Side-chain replacements in a nanobody directed at a Planctomycetales stress protein

The site on this stress protein from Planctomycetales posed a problem of charge. Its helices presented aspartates and glutamates close to arginines and lysines, with only modest nonpolar patches. A binder had to replace the water around these groups with suitable partners, on a surface where a charge that attracted one residue could repel its neighbor.

Target sequence: MAVQHMVWIRFKPEVSPERIRDHLDNLRSVRDRVPGVVELVIGENFTDRADGYTHGMIVTFNDRASLESYLPHPEHVKAAGPLRDDAQLMAMDIEH

Starting nanobody (VHH): QVQLQESGGGLVQPGGSLRLSCAASGSTISTYYMGWYRQDPGKGRELVALITRSGSTYYAGSVKGRFTISRDNAKNTVYLEMSSLKPEDTAVYYCNADRIDRDYKYSDFWGQGTQVTVSS

Co-folded model of the target and the binder:
Amino acid sequence: MAVQHMVWIRFKPEVSPERIRDHLDNLRSVRDRVPGVVELVIGENFTDRADGYTHGMIVTFNDRASLESYLPHPEHVKAAGPLRDDAQLMAMDIEH
Amino acid sequence: QVQLQESGGGLVQPGGSLRLSCAASGSTISTYYMGWYRQDPGKGRELVALITRSGSTYYAGSVKGRFTISRDNAKNTVYLEMSSLKPEDTAVYYCNADRIDRDYKYSDFWGQGTQVTVSS
Repeated sequence: MAVQHMVWIRFKPEVSPERIRDHLDNLRSVRDRVPGVVELVIGENFTDRADGYTHGMIVTFNDRASLESYLPHPEHVKAAGPLRDDAQLMAMDIEH
Repeated sequence: QVQLQESGGGLVQPGGSLRLSCAASGSTISTYYMGWYRQDPGKGRELVALITRSGSTYYAGSVKGRFTISRDNAKNTVYLEMSSLKPEDTAVYYCNADRIDRDYKYSDFWGQGTQVTVSS
């Protein structure tokens, strides 16, 4: 069953637009560097229903095992690690 | 492409301090994500610390609060300040440069490593 890993990102007010762009570039690089990622999309929220979260990311996997391998993968840690100091994150995972 | 040379490793007593340096040549590091990794024999390389192009940092939980990564783009050099060293910090430490460009392929470069030994 396919897995959708959904992440809401709320950058802290003091984080500059340049630093935000760096984080987005780093996250996008994961698509091509981590085995098992079928699709990765990330973009700026354009509605007012996100409770102050500014960006959304969806990562698609073929199965739960691929998600489980992704989370500790060095390239994912390299992207997500610096992000956690600059943003509040919320995540949800679903199967379909 | 960039060439990386680590220095500053050595033998130190528990509780001691070291400063590792990573001098880059062939290209400016200003467009690179820089990192320090470490490796015990027979194991893969473990991420220790990262610093992004814009200065955001990350530390492995085992070193957070004891190690500090910094970059000096003018000197084309990255540093790892290591304090409160423990025997479990003993490893070969590698510098890594990773260029992430919207218009180019991702690639990374590694130094040759510097040995850090914390005597028990």

Residues were numbered sequentially along each chain, not by an antibody convention. All structures and binding effects below came from computation and are plausible estimates, not measurements.

In the starting model, binder CDR2 supplied most of the interface. Its Arg53, Ser54 and Ser56 made polar contacts among target Arg19, Asp22, Asp25 and Asp86, while its Leu50, Thr52 and Tyr58 lay against target Pro82. Binder Tyr33 in CDR1 and Ile100 in CDR3 rested on target Asn26, and binder Asp98 paired with target Arg33 and Lys78. Each step made replacements in the running best, initially this design, and was compared with it.

Step 1, R102H, was predicted to be deleterious. Binder Arg102 in CDR3 had made no persistent target contact, yet the histidine variant could not be placed on the target with confidence. The contacts did not explain the loss, and arginine was retained.

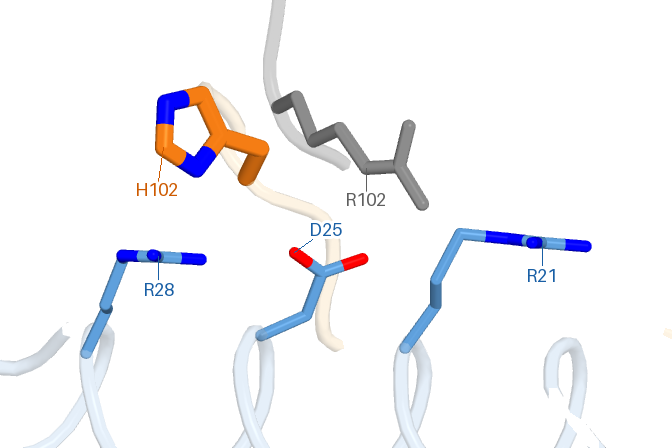
R102H near target Arg21, Asp25 and Arg28, with the old side chain in gray, the new one in orange and target residues in blue. The close-ups each come from a single predicted structure, whose polar contacts are dashed; the description keeps to bonds found in a majority of the models.

In step 2, S56Y/Y106S, predicted affinity fell sharply. Binder Ser56 had hydrogen-bonded to target Arg19 and Asp86, whereas binder Tyr106 in CDR3 had no stable partner. No reliable complex emerged. An aromatic ring may have been too large for the serine's polar niche, but the two replacements were not separated.

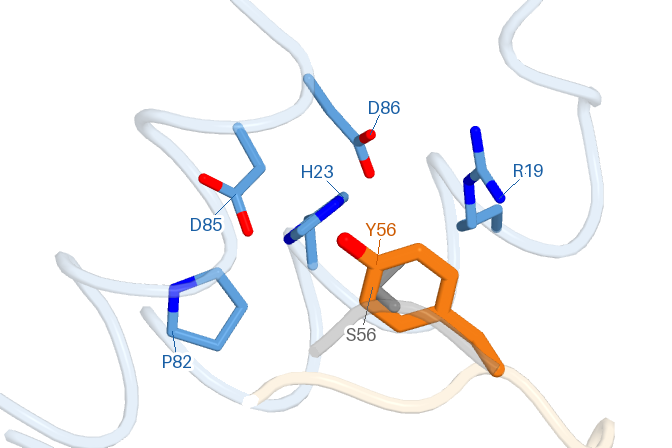
S56Y beside target Arg19, His23, Pro82, Asp85 and Asp86.

Step 3, T57D, was far inferior by the score. Binder Thr57 in CDR2 had only grazed target Pro82 and Asp85, and the variant's binding mode was uncertain. A new carboxylate near Asp85 was plausibly repelled, which would make even this marginal position sensitive to charge.

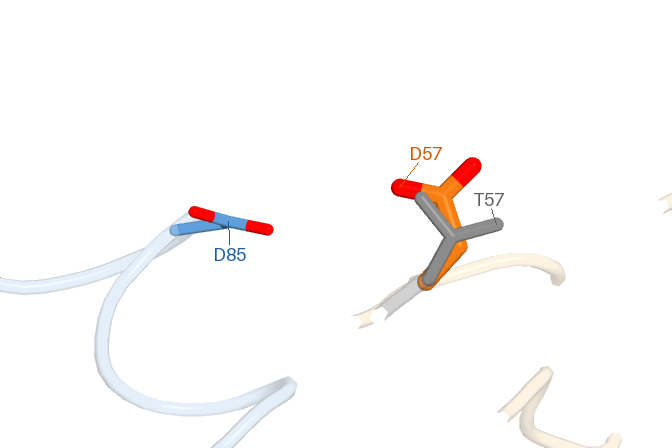
T57D next to target Asp85.

Step 4, T28S/S54T, was expected to help and became the running best. Binder position 28 in CDR1 had no lasting target contact before or after. Like the serine, binder Thr54 lay against target Arg19 and Asp22 and made a backbone hydrogen bond to Arg19, although hydrogen bonding to Asp22 was lost. Elsewhere, binder Thr57 gained a backbone hydrogen bond to target Asp85, and binder Arg102 approached the like-charged target Arg28. The added methyl group may have settled CDR2 more favorably, but neither replacement was tested alone.

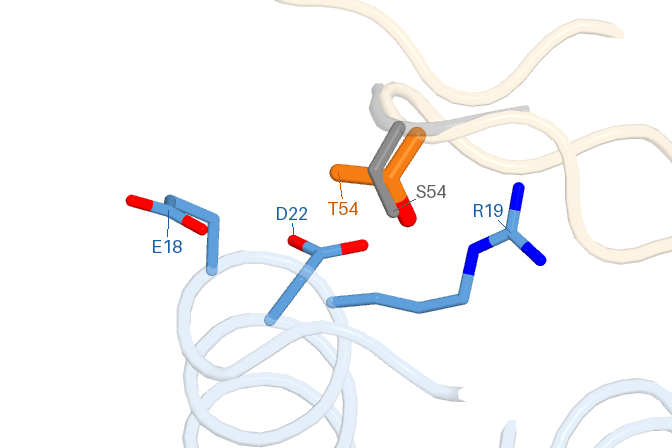
S54T with target Glu18, Arg19 and Asp22.

With R53N in step 5, predicted affinity dropped steeply. Binder Arg53 had formed a salt bridge with target Asp22, and the asparagine variant gave no dependable complex. A short, neutral amide presumably could supply neither the reach nor the charge suited to this acidic patch.

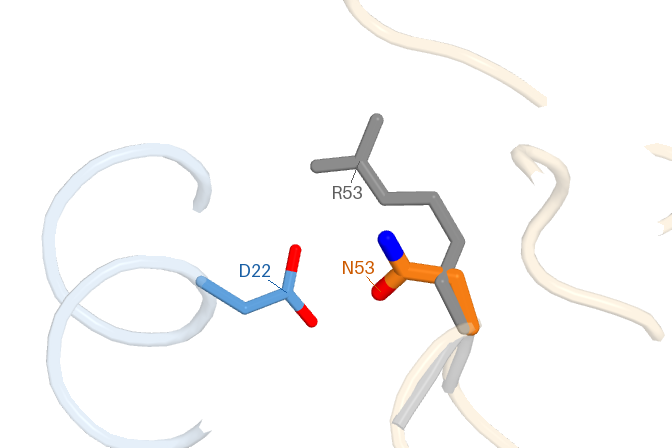
R53N near target Asp22, with the variant superimposed on the earlier design's pose.

Step 6, Y58K/Y106F, was predicted to be strongly deleterious. Binder Tyr58 had covered target Val77, Gly81 and Pro82, and in the running best binder Tyr106 leaned on target Arg33. The variant's position on the target was unresolved. Exchanging a flat ring for a flexible cation on a nonpolar patch seemed the likelier cause, although removal of the Tyr106 hydroxyl could have contributed.

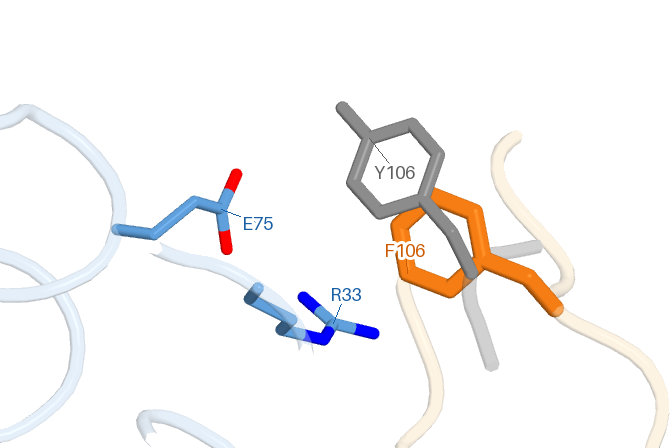
Y106F near target Arg33 and Glu75, with the variant overlaid on the earlier design's pose.

Step 7, S56T/S107D, was expected to hurt considerably. By this stage binder Ser56 hydrogen-bonded to target His23 and Asp86 and sat against Pro82, while binder Ser107 in CDR3 had no regular contact. No convincing arrangement was found for the variant. Threonine preserved the hydroxyl, so its methyl group may have crowded the site, but the added negative charge at 107 remained an alternative explanation.

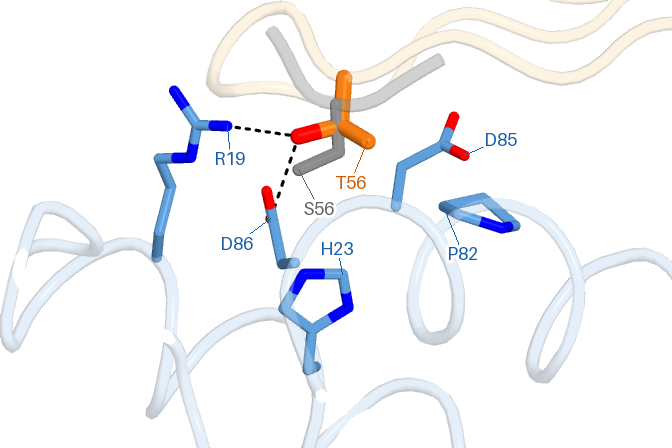
S56T among target Arg19, His23, Pro82, Asp85 and Asp86.

In step 8, R53I/K105R proved much inferior by the score. Binder Arg53 had been paired with target Asp22, and binder Lys105 in CDR3 had made a backbone hydrogen bond to target Arg33. The new complex was poorly defined. Isoleucine could not form a salt bridge, so the result agreed with step 5, though the more conservative change at 105 could not be excluded.

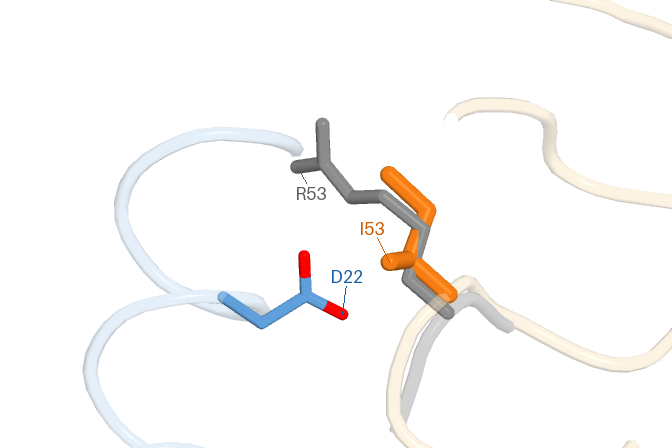
R53I beside target Asp22.

Step 9, I29V, was predicted to be neutral. Neither isoleucine nor valine at this binder CDR1 position engaged the target consistently. Binder Arg102 was no longer close to target Arg28, but relief of that possible repulsion brought no evident gain, and the running best was unchanged.

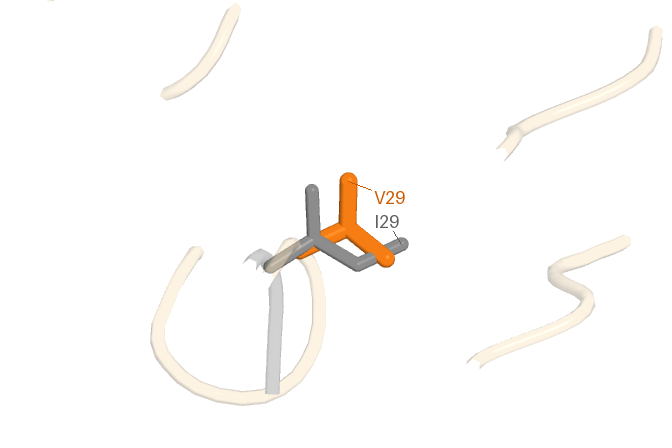
I29V, with no target residue near enough to be drawn.

S56R, in step 10, caused a large fall in predicted affinity. It removed the binder hydroxyl that had bonded to target His23 and Asp86, and left no trustworthy model of the complex. Arginine might in principle have paired with Asp86, but it was probably too bulky and too near target Arg19. This single replacement, together with the tyrosine and threonine variants, suggested little room beyond serine.

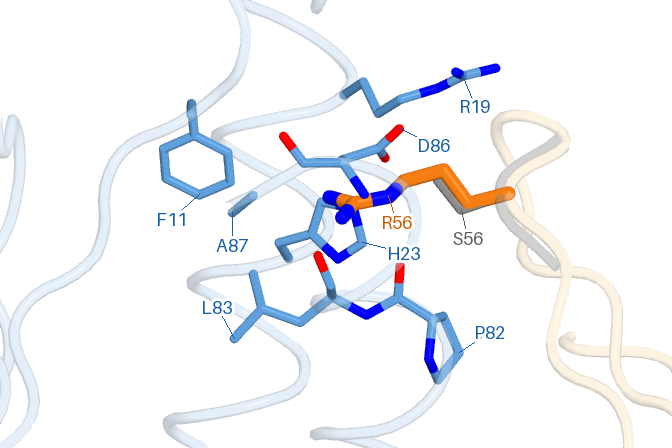
S56R among target Phe11, Arg19, His23, Pro82, Leu83, Asp86 and Ala87, with the variant placed on the earlier design's pose.

Step 11, G55P, was predicted to be highly deleterious. Binder Gly55 had only brushed target Arg19, yet the proline variant could not be docked reliably. Glycine permits backbone angles closed to other residues, and proline is especially restrictive, so the replacement may have distorted the CDR2 turn between Thr54 and Ser56.

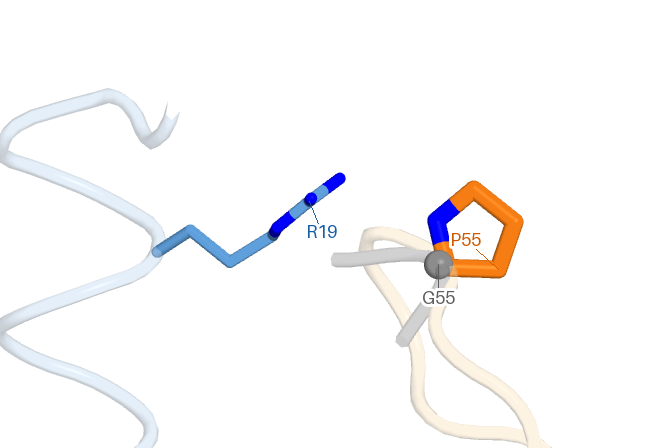
G55P next to target Arg19.

With Y106N in step 12, predicted affinity rose, and the variant became the running best. Binder Tyr106 had rested on target Arg33, whereas asparagine made no sustained contact. The ring was therefore apparently dispensable, though the contacts did not account for the gain. This also made the partner replacements the stronger suspects in steps 2 and 6.

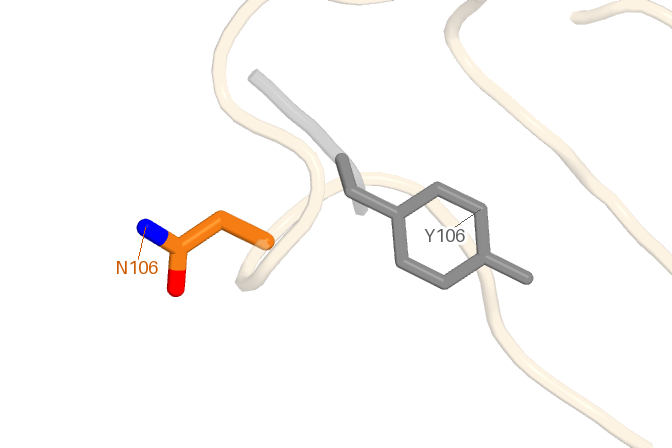
Y106N, with the old binder superimposed on the new pose and no target residue close enough to be drawn.

Step 13, Y33P, was expected to hurt severely. Binder Tyr33 had hydrogen-bonded to target Asp22 and lain against Asp22 and Asn26, and the proline variant had no well-defined binding mode. Proline offered no long polar side chain in exchange and may also have strained the backbone at the end of CDR1.

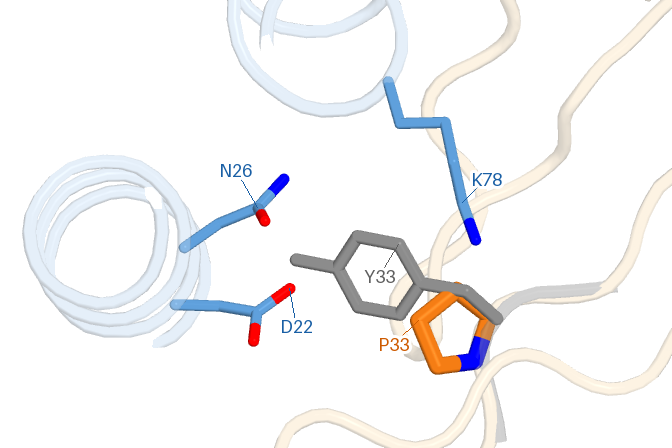
Y33P near target Asp22, Asn26 and Lys78, with the variant overlaid on the earlier design's pose.

Step 14, Y33R, was far superior by the score and became the running best. In place of the tyrosine's contacts with target Asp22 and Asn26, binder Arg33 formed a salt bridge with target Glu75 and lay along Lys78. Binder Arg53 and Thr54 also gained backbone hydrogen bonds to target Asp22. Glu75 had started out near the acidic binder residues Asp98 and Asp108, so a cation plausibly filled an unmet need. These gains apparently outweighed the new arginine's proximity to the positively charged target Arg33 and Lys78.

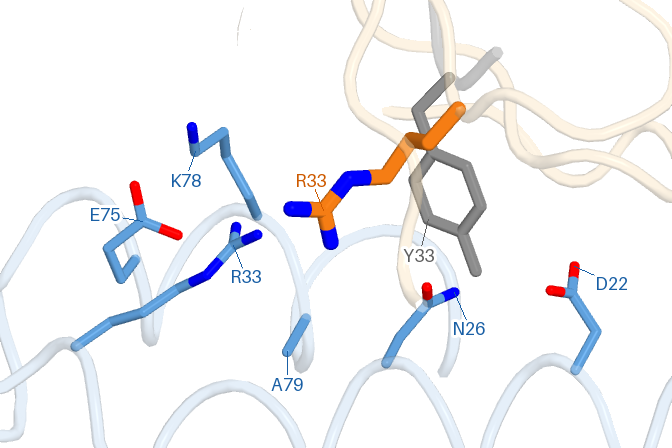
Y33R among target Asp22, Asn26, Arg33, Glu75, Lys78 and Ala79.

In step 15, R53Y/G55Q, predicted affinity fell markedly. Binder Tyr53 lay against target Glu18 and Asp22 but lacked the arginine's salt bridges to Asp22 and Asp25 and its backbone hydrogen bond to Asp22. Binder Gln55, like glycine, scarcely reached target Arg19. Binder Arg33 gained contact with target Asn26 but lost its salt bridge to Glu75. Binder Thr54 lost its backbone bond to target Asp22, and binder Ile100 its contact with target Asp25. Packing seemed a poor substitute for charge at 53, although losing glycine may also have disturbed the loop.

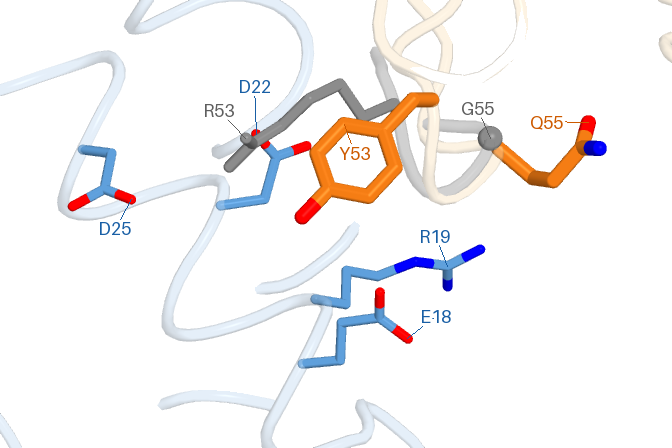
R53Y/G55Q with target Glu18, Arg19, Asp22 and Asp25.

Step 16, I100V/K105N, left predicted affinity essentially unchanged. Binder Ile100 had touched target Asp25 and Asn26, and the smaller valine touched Asn26 and Ser29 instead, apparently an even exchange. Binder position 105 by then had no persistent contact as either lysine or asparagine. The pair was not carried forward.

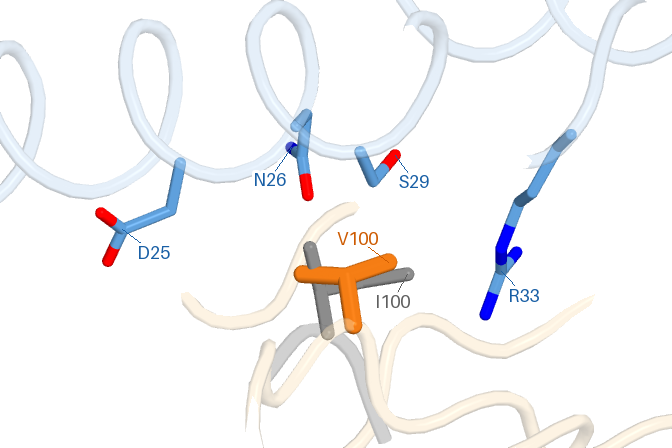
I100V near target Asp25, Asn26, Ser29 and Arg33.

The best design overall was that of step 14, carrying T28S/Y33R/S54T/Y106N. It was far superior to the starting nanobody by the score, and its interface was predicted with confidence.

Final sequence: QVQLQESGGGLVQPGGSLRLSCAASGSSISTYRMGWYRQDPGKGRELVALITRTGSTYYAGSVKGRFTISRDNAKNTVYLEMSSLKPEDTAVYYCNADRIDRDYKNSDFWGQGTQVTVSS

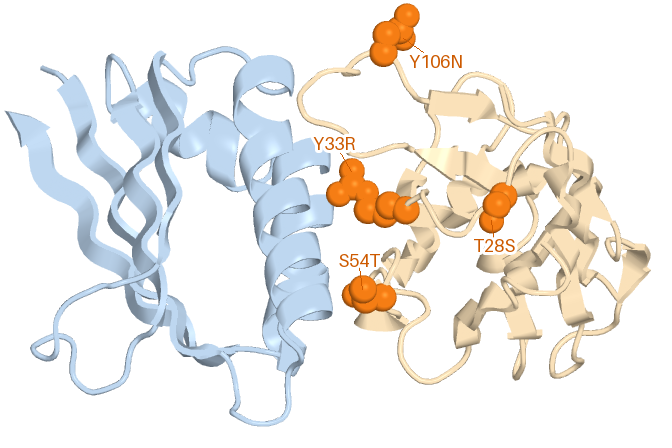
The whole final complex, with the target in pale blue, the binder in pale orange and side chains differing from the start as orange spheres.

For this target, the predictions favored long cations aimed at specific carboxylates: binder Arg53 at target Asp22 and Asp25, and binder Arg33 at target Glu75, with binder Asp98 answering target Arg33. They favored small residues through the CDR2 turn, namely Thr54 against target Arg19 and Asp22, glycine at 55, and Ser56 bonded to target His23 and Asp86. Binder Leu50, Thr52 and Tyr58 covered the patch around target Pro82, and framework Tyr37 hydrogen-bonded to target Lys78, although of these only Tyr58 was varied. A branched aliphatic residue served at binder position 100, and asparagine was preferred to tyrosine at 106.

The predictions disfavored neutral residues at binder position 53, larger ones at 56, aspartate at 57, proline at 33 or 55, and histidine at 102. With less certainty, because these came in pairs, they also argued against lysine at 58 and glutamine at 55. Overall, they favored a compact CDR2 with its polar contacts intact, supported by a positive charge that reached target Glu75.